# Mutating a minibinder against a Clostridioides difficile MPN domain

The surface covered by this binder is built from two helical stretches and the loops beside them. Isoleucines and a phenylalanine give it an oily middle, with charged side chains and exposed backbone around the edges. It belongs to the MPN domain of UPF0758 protein CD630_11440 from Clostridioides difficile.

Target sequence: KIMNPWDIQRYYMDSLRYLKKEVFKAVLLNTKNEIISDVDVSIGTLSSSLVHPREVFKEAIRRSASKIIVMHNHPSGSVEPSREDKNITSRLIKCGEIIGIEIIDHIIIGDGLYFSFKENMII

Starting minibinder, 66 residues: DEELLKRLLGLAKRYFSPEQFERFMEHFTKKVGTMTEEEAEDYIKTLIEMIEEWFPEDIAEEEARQ

Here is the predicted structure of the unmutated complex.
């Protein structure tokens, strides 16, 4: 059901674009690329200490997910990834590669705009 | 080491669904196939540490059963 970053960002845009705080969300997918569920990992300013791989992968295992898309919003409305956004993403990707549950994208939601790490060749 | 592998497989079988366990075993087998014995042992240790960190409550329960 999810075939590209455009599909996922359209589904979550309205729930995230107006938020006044940063929310980091893990979207859990099955082998057919269907959304099983999503979980809010962190609310408030993002940091690597607030977004811990345990919180992402524990739920992925409990829900039998095969793949994960991570996303978060920027209350400013801009979508350019910060250094912390890149560090968090790299850390999660490394964990996913080790355990075999792939992080397939990180999507940043702004005010009607999105940024996909995969579309922009960052990953 | 046979004991490390046995522990890893026990943890994976306990926490993964049968479908996830199959996918995990495919991934694991491919990764170790590109490794020396020493590298594979370090990989197994890393996997054990990660799973134990993610599910600390169950590990405490298992130890209490001794």
């Amino acid at each position: 059901k999810i075939m590209n970053p455009w599909d996922i960002q359209r589904y979550y845009m309205d729930s995230l674009r107006y938020l006044k705080k940063e929310v980091f969300k893990a979207v859990l997918l099955n082998t057919k690329n269907e959304i099983i569920s999503d979980v809010d990992v962190s609310i408030g300013t993002l940091s690597s200490s607030l977004v811990h791989p345990r919180e992402v992968f524990k739920e992925a295992i409990r829900r039998s997910a095969s793949k994960i898309i991570v996303m978060h919003n920027h209350p400013s409305g801009s979508v350019e990834p910060s250094r912390e956004d890149k560090n968090i993403t790299s850390r999660l990707i490394k964990c996913g590669e080790i355990i075999g549950i792939e992080i397939i994208d990180h999507i940043i939601i702004g005010d009607g705009l999105y940024f996909s790490f995969k579309e922009n060749m960052i990953i | 080491d046979e004991e490390l592998l046995k522990r890893l497989l026990g943890l994976a079988k306990r926490y993964f669904s049968p479908e996830q366990f199959e996918r995990f075993m495919e991934h694991f087998t491919k990764k170790v196939g590109t490794m020396t014995e020493e590298e594979a042992e370090d990989y197994i240790k890393t996997l054990i540490e990660m799973i134990e960190e993610w599910f600390p409550e169950d590990i405490a329960e298992e130890e209490a059963r001794q």

The binder met this surface with its second and third helices and the loop leading into the second. Each step mutated the best design so far, called the parent, and was compared with it. All structures and effects on binding described here were computed, and none was measured in an experiment.

## Step 1: F55Y

F55, on the binder's third helix, rested against the target's K58 and I61. Adding a hydroxyl to make it tyrosine was predicted to weaken binding sharply. The variant had no reliable pose, so its contacts could not be read. One possibility is that the site had no room or partner for a polar tip.

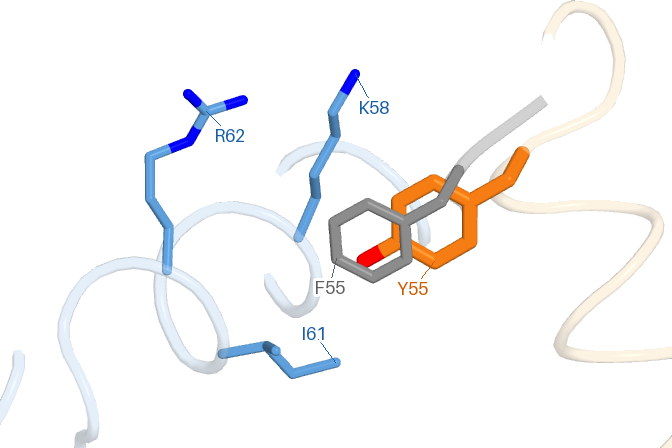
F55Y beside target K58, I61 and R62, with the old side chain in gray, the new one in orange and target residues in blue. Only one of the repeated predictions is pictured each time, with dashes for its possible hydrogen bonds; the text counts only contacts that most of the models share.

## Step 2: F55D

The same phenylalanine, lying on target K58 and I61, next became aspartate. Predicted affinity decreased steeply, and again the binder could not be placed with confidence. A negative charge near a lysine might look attractive, but losing the nonpolar cover over I61 probably outweighed any such benefit. F55 stayed.

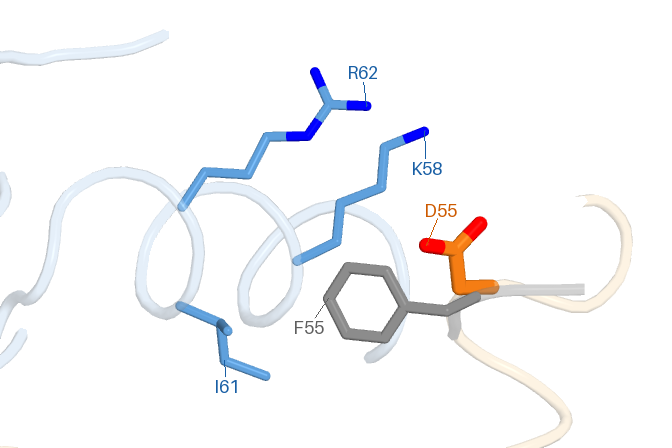
F55D with target K58, I61 and R62.

## Step 3: W54F

The neighboring binder residue, W54, touched the target's R54, F57, I61 and I99. Replacing it with phenylalanine was expected to enhance affinity, and this variant became the parent.

The smaller ring kept the same partners. Binder F55 also reached target R62, while binder E53 lost a hydrogen bond to target H52. Phenylalanine seemed sufficient for this hydrophobic site, although the contacts do not clearly explain the gain.

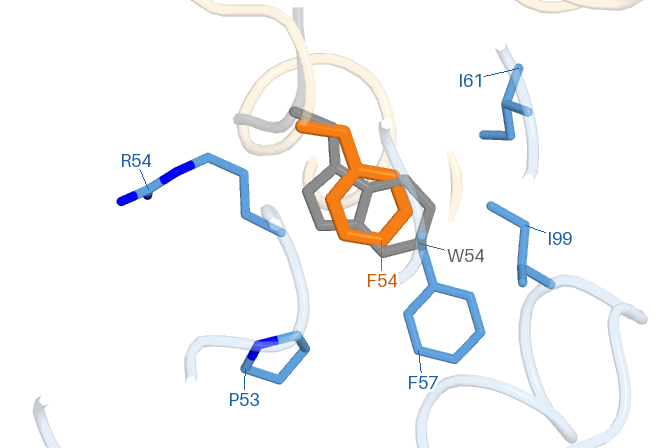
W54F among target P53, R54, F57, I61 and I99.

## Step 4: Q20F and P56A

Q20, on the binder's second helix, hydrogen-bonded to the backbone of target A60, I61 and A65 and lay against I61 and S64. It became phenylalanine, while P56, a third-helix residue that only grazed target R54, became alanine. The pair was predicted to strengthen binding, and both mutations were carried forward.

F20 packed against target I61 and I101, and A56 made no lasting contact. Binder E19 and R23 gained contacts with target S64, and M50 with I99, while F16 let go of I99, R23 of T31 and F55 of R62. Burying a ring between isoleucines may have repaid the lost hydrogen bonds, and alanine generally suits a helix better than proline. Neither mutation was tested alone, so the credit cannot be divided.

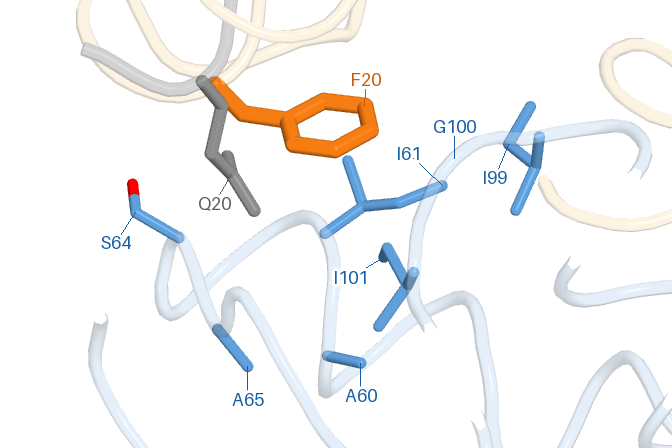
Q20F with target A60, I61, S64, A65, I99, G100 and I101.

## Step 5: F16Q

In the loop before the second helix, the binder's F16 leaned on target I61. With glutamine there, the design was expected to be a much weaker binder.

Q16 still touched I61, but binder M50 lost its contact with target I99. A polar amide is probably a poor substitute for a ring against isoleucine, and F16 may also have supported the binder's own packing. The parent kept it.

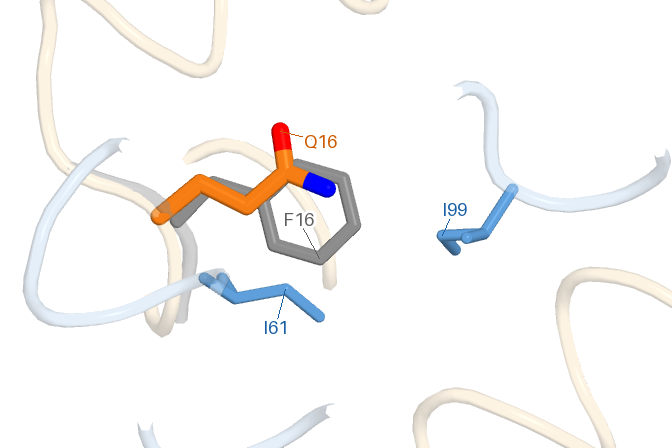
F16Q near target I61 and I99.

## Step 6: H27F

H27, on the binder's second helix, hydrogen-bonded to the backbone of target E97 and I98 and sat against G100. Predicted affinity increased when it became phenylalanine, so H27F joined the parent.

The new ring gave up those hydrogen bonds and lay on target I99 and G100. Glycine has no side chain and leaves the backbone open to a flat ring, which may explain why nonpolar packing served better here than histidine's polar contacts.

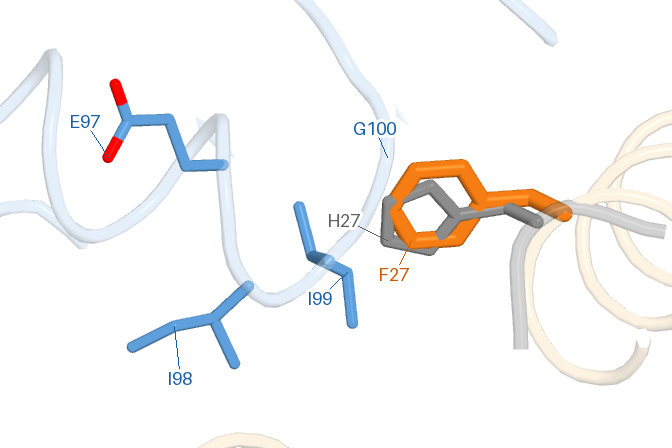
H27F beside target E97, I98, I99 and G100.

## Step 7: E53D

In this parent, E53 on the binder's third helix made a hydrogen bond to target H52 and a salt bridge to target R54. Shortening it to aspartate left predicted affinity about the same, and the mutation was not kept. D53 held the salt bridge but no longer reached H52, suggesting that the hydrogen bond added little.

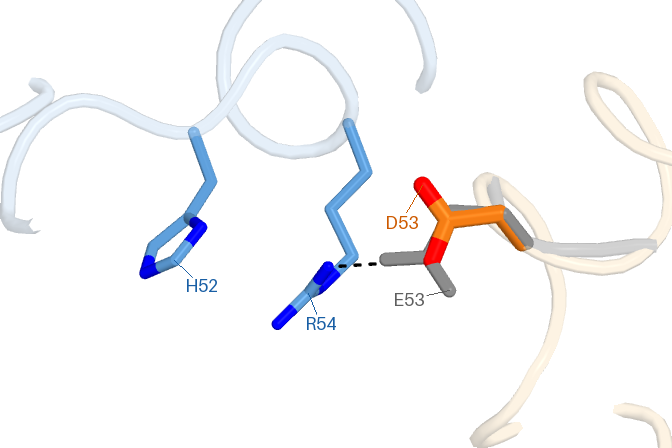
E53D with target H52 and R54.

## Step 8: F24W and E53D

Binder F24, a second-helix residue that just brushed target I99, became tryptophan. Alongside it, E53, the partner of target H52 and R54, again became aspartate. Together they were expected neither to help nor to hurt, and the parent stood.

W24 hydrogen-bonded to the backbone of I99, and the backbone of binder F20 bonded to target S64. D53 again kept only the salt bridge. The added bonds brought no evident net benefit.

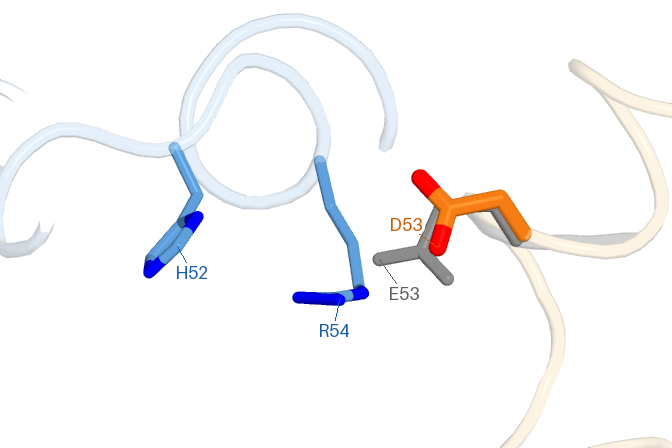
The E53D mutation of this pair, with target H52 and R54.

## Step 9: E53K and F54M

Here the binder's E53, which engaged target H52 and R54, had its charge reversed to lysine. Binder F54, nestled against target P53, R54, F57 and I61, became methionine. The combination was expected to reduce affinity and was dropped.

K53 made only glancing contact with R54. M54 touched R54, F57, K58 and I61 and made a backbone hydrogen bond to K58, but it left P53, and binder F55 came away from I61. Placing lysine beside arginine and exchanging a rigid ring for a flexible chain are both plausible costs, which this step could not separate.

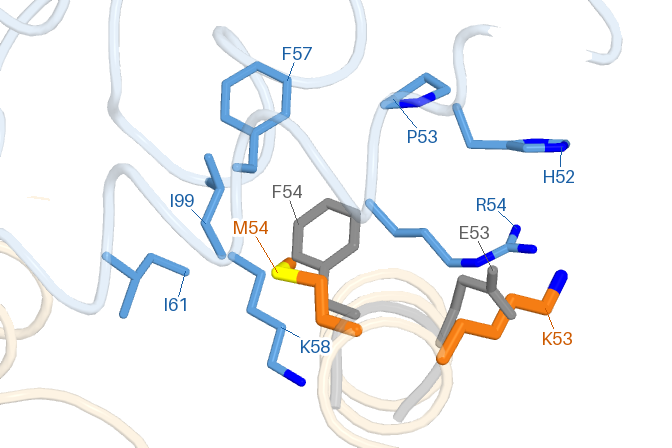
E53K and F54M with target H52, P53, R54, F57, K58, I61 and I99.

## Step 10: R7K

R7, on the binder's first helix, had no persistent contact with the target. Swapping it for lysine made no real difference to predicted binding. K7 also stayed clear of the target and preserved the positive charge, so there was probably little to disturb. R7 remained.

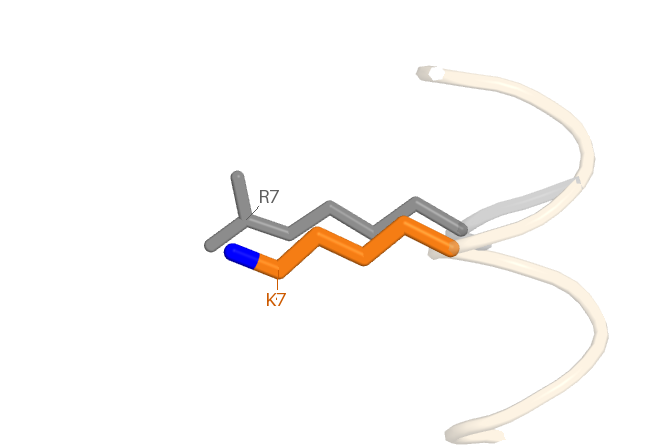
R7K, with no target residue close enough to be drawn.

## Step 11: F24D

Binder F24, with its light touch on target I99, was changed to aspartate. This was expected to hurt badly, and it was not adopted.

D24 skimmed I99 and G100, and binder E53 lost its salt bridge to target R54. Although F24 made little direct contact, it may have filled a nonpolar space between the binder's helices and the target, where a charge would be costly to bury.

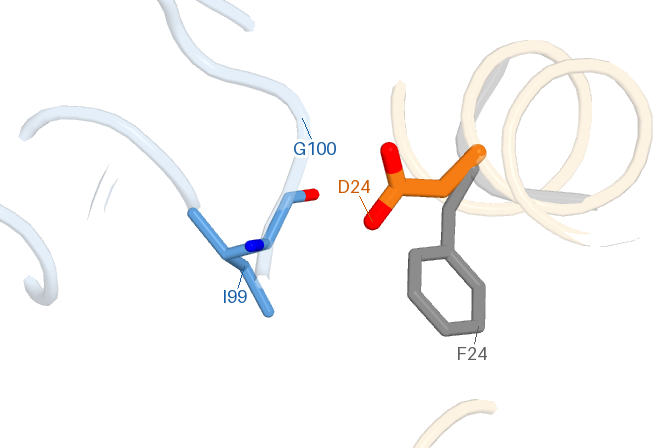
F24D near target I99 and G100.

## Step 12: D58E

The binder's D58, on the third helix, formed a salt bridge with the target's K58. Lengthening it to glutamate left predicted affinity essentially unchanged, so the parent kept aspartate.

E58 bridged to both K58 and R62, binder E57 also paired with K58, and the backbone of binder F20 bonded to target S64. Salt bridges at an exposed edge compete with water, which may be why the extra ones counted for little.

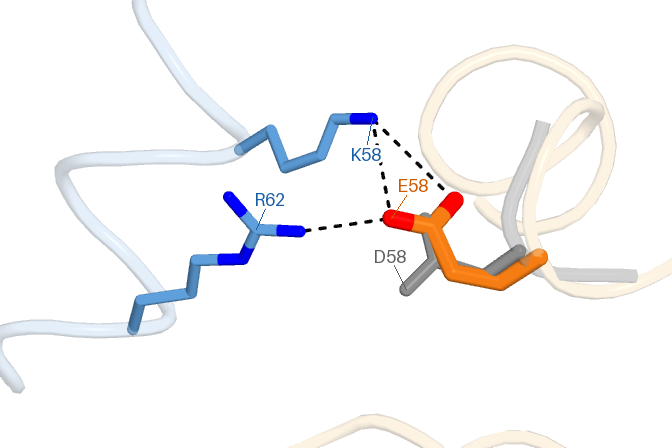
D58E with target K58 and R62.

## Step 13: F24W

This time tryptophan alone replaced binder F24, at the fringe of target I99. The variant was expected to bind about as well as the parent and was not carried forward.

W24 again hydrogen-bonded to the backbone of I99. Target S64 gained bonds to binder R23 and the F20 backbone but lost one to S17, and binder F27 reached target I98. Tryptophan appeared acceptable, perhaps because it is largely nonpolar and its ring NH found a partner.

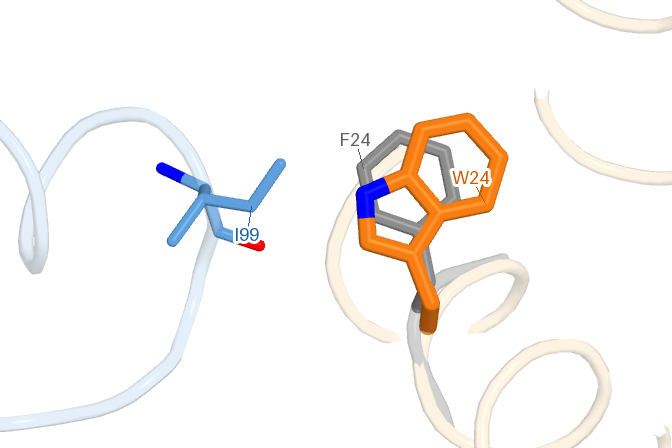
F24W beside target I99.

## Step 14: F24Y

Tyrosine was the next replacement for binder F24 and its faint contact with target I99. It was predicted to weaken binding greatly, and F24 stayed.

Y24 itself packed on I99, but binder F27 lost that residue and binder T46 lost target I98. Target S64 traded its hydrogen bond with binder S17 for one with R23. Size alone is an unlikely cause, since tryptophan was tolerated. The hydroxyl, which made no hydrogen bond to the target, may have unsettled the nearby packing.

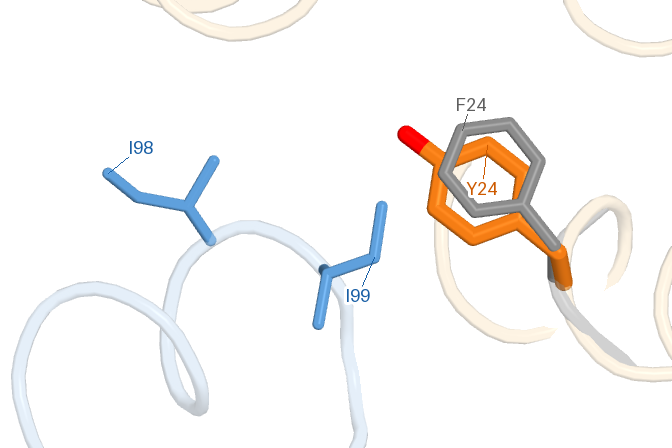
F24Y with target I98 and I99.

## Step 15: F54W

Binder F54, in contact with target P53, R54, F57 and I61, was returned to its original tryptophan. Predicted affinity hardly moved, and the parent retained phenylalanine.

W54 kept those partners and added C95 and I99. Binder F24 settled against I99, while E53 lost its salt bridge to target R54. The advantage of phenylalanine in step 3 therefore seemed to depend on the surrounding residues, which had since changed.

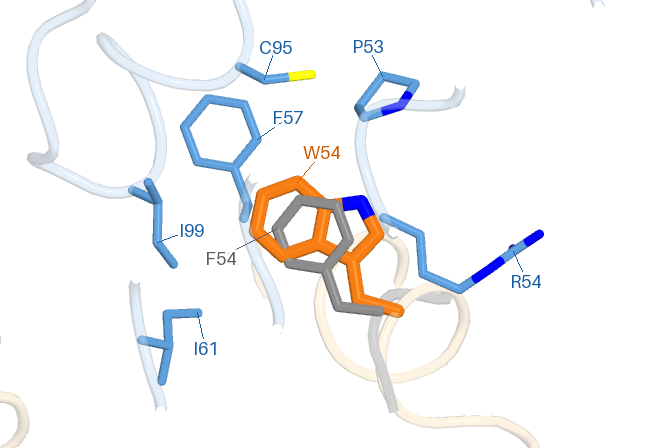
F54W among target P53, R54, F57, I61, C95 and I99.

## Step 16: R23M

R23, on the binder's second helix, hydrogen-bonded to the backbone of target S64 and A65 and lay along S66. Methionine was expected to have little effect on affinity and was not kept. M23 simply rested on S64, which suggests that arginine's bonds at this edge were dispensable.

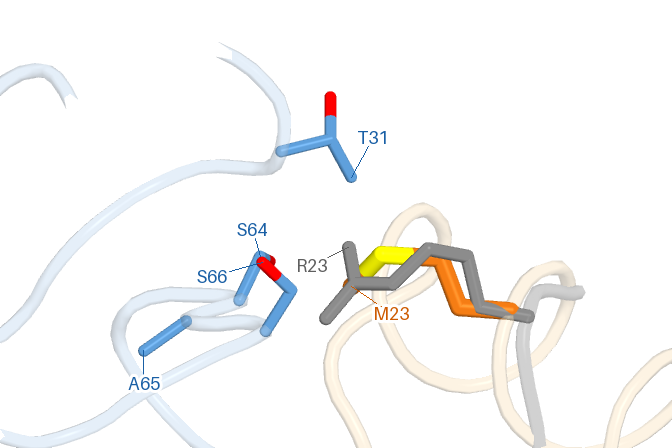
R23M with target T31, S64, A65 and S66.

## Step 17: F27M and Y43V

Binder F27, covering target I99 and G100, became methionine. Y43, a third-helix residue that packed on target I98 and hydrogen-bonded to its backbone, became valine. Predicted affinity decreased drastically, and the parent was left as it was.

No trustworthy pose emerged. Removing both rings from the same end of the patch may have stripped away too much packing, but neither mutation can be blamed individually.

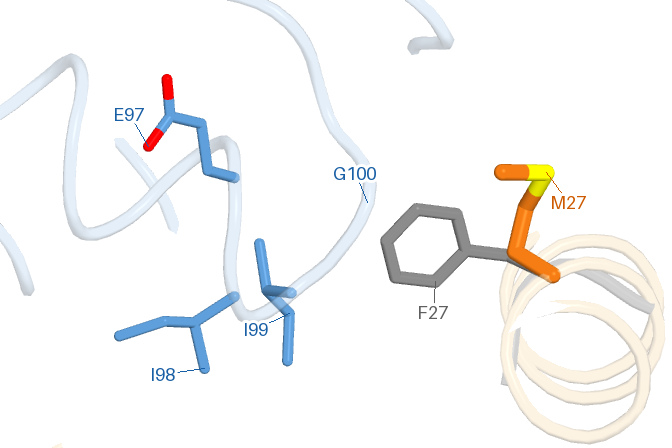
F27M, with the variant laid onto the parent's pose, beside target E97, I98, I99 and G100.

## The final design

The best design overall was the one from step 6, carrying Q20F, H27F, W54F and P56A. It was expected to be a much stronger binder than the starting design, and its interface was modelled with confidence.

Final sequence: DEELLKRLLGLAKRYFSPEFFERFMEFFTKKVGTMTEEEAEDYIKTLIEMIEEFFAEDIAEEEARQ

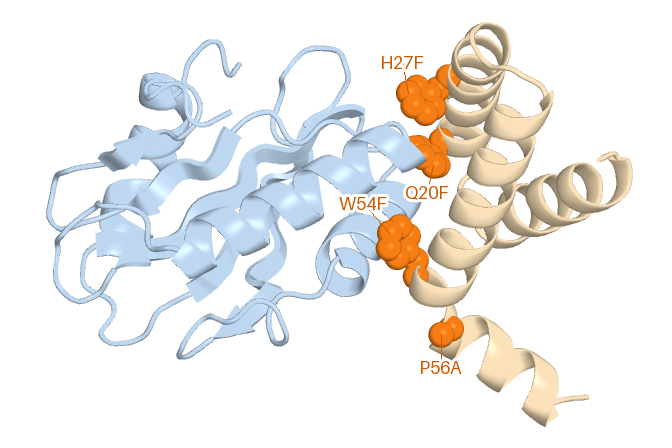
The final complex, with the target in pale blue, the binder in pale orange and side chains that differ from the start as orange spheres.

## What this target wants from a binder

The predictions favor nonpolar rings around the target's isoleucines. Binder F16, F20, F54 and F55 surrounded target I61, with F20 extending to I101 and F54 to P53 and F57. Phenylalanine was preferred at binder positions 16, 27 and 55, while 24 and 54 accepted either phenylalanine or tryptophan. F20 was favored as part of a pair with A56.

Around target I98 and I99, binder F27 worked alongside Y43, T46, L47 and M50. The last three were never mutated, so only their modelled contacts argue for keeping them.

The polar edge was more forgiving. Either acid served at binder positions 53 and 58, facing target R54 and K58, and position 23 accepted methionine. Extra hydrogen bonds and salt bridges brought no clear predicted gain.

The predictions argue against tyrosine or aspartate at binder positions 24 and 55, glutamine at 16, and the paired mutations E53K with F54M and F27M with Y43V. Even a ring that scarcely meets the target, such as F24, may need to stay largely nonpolar.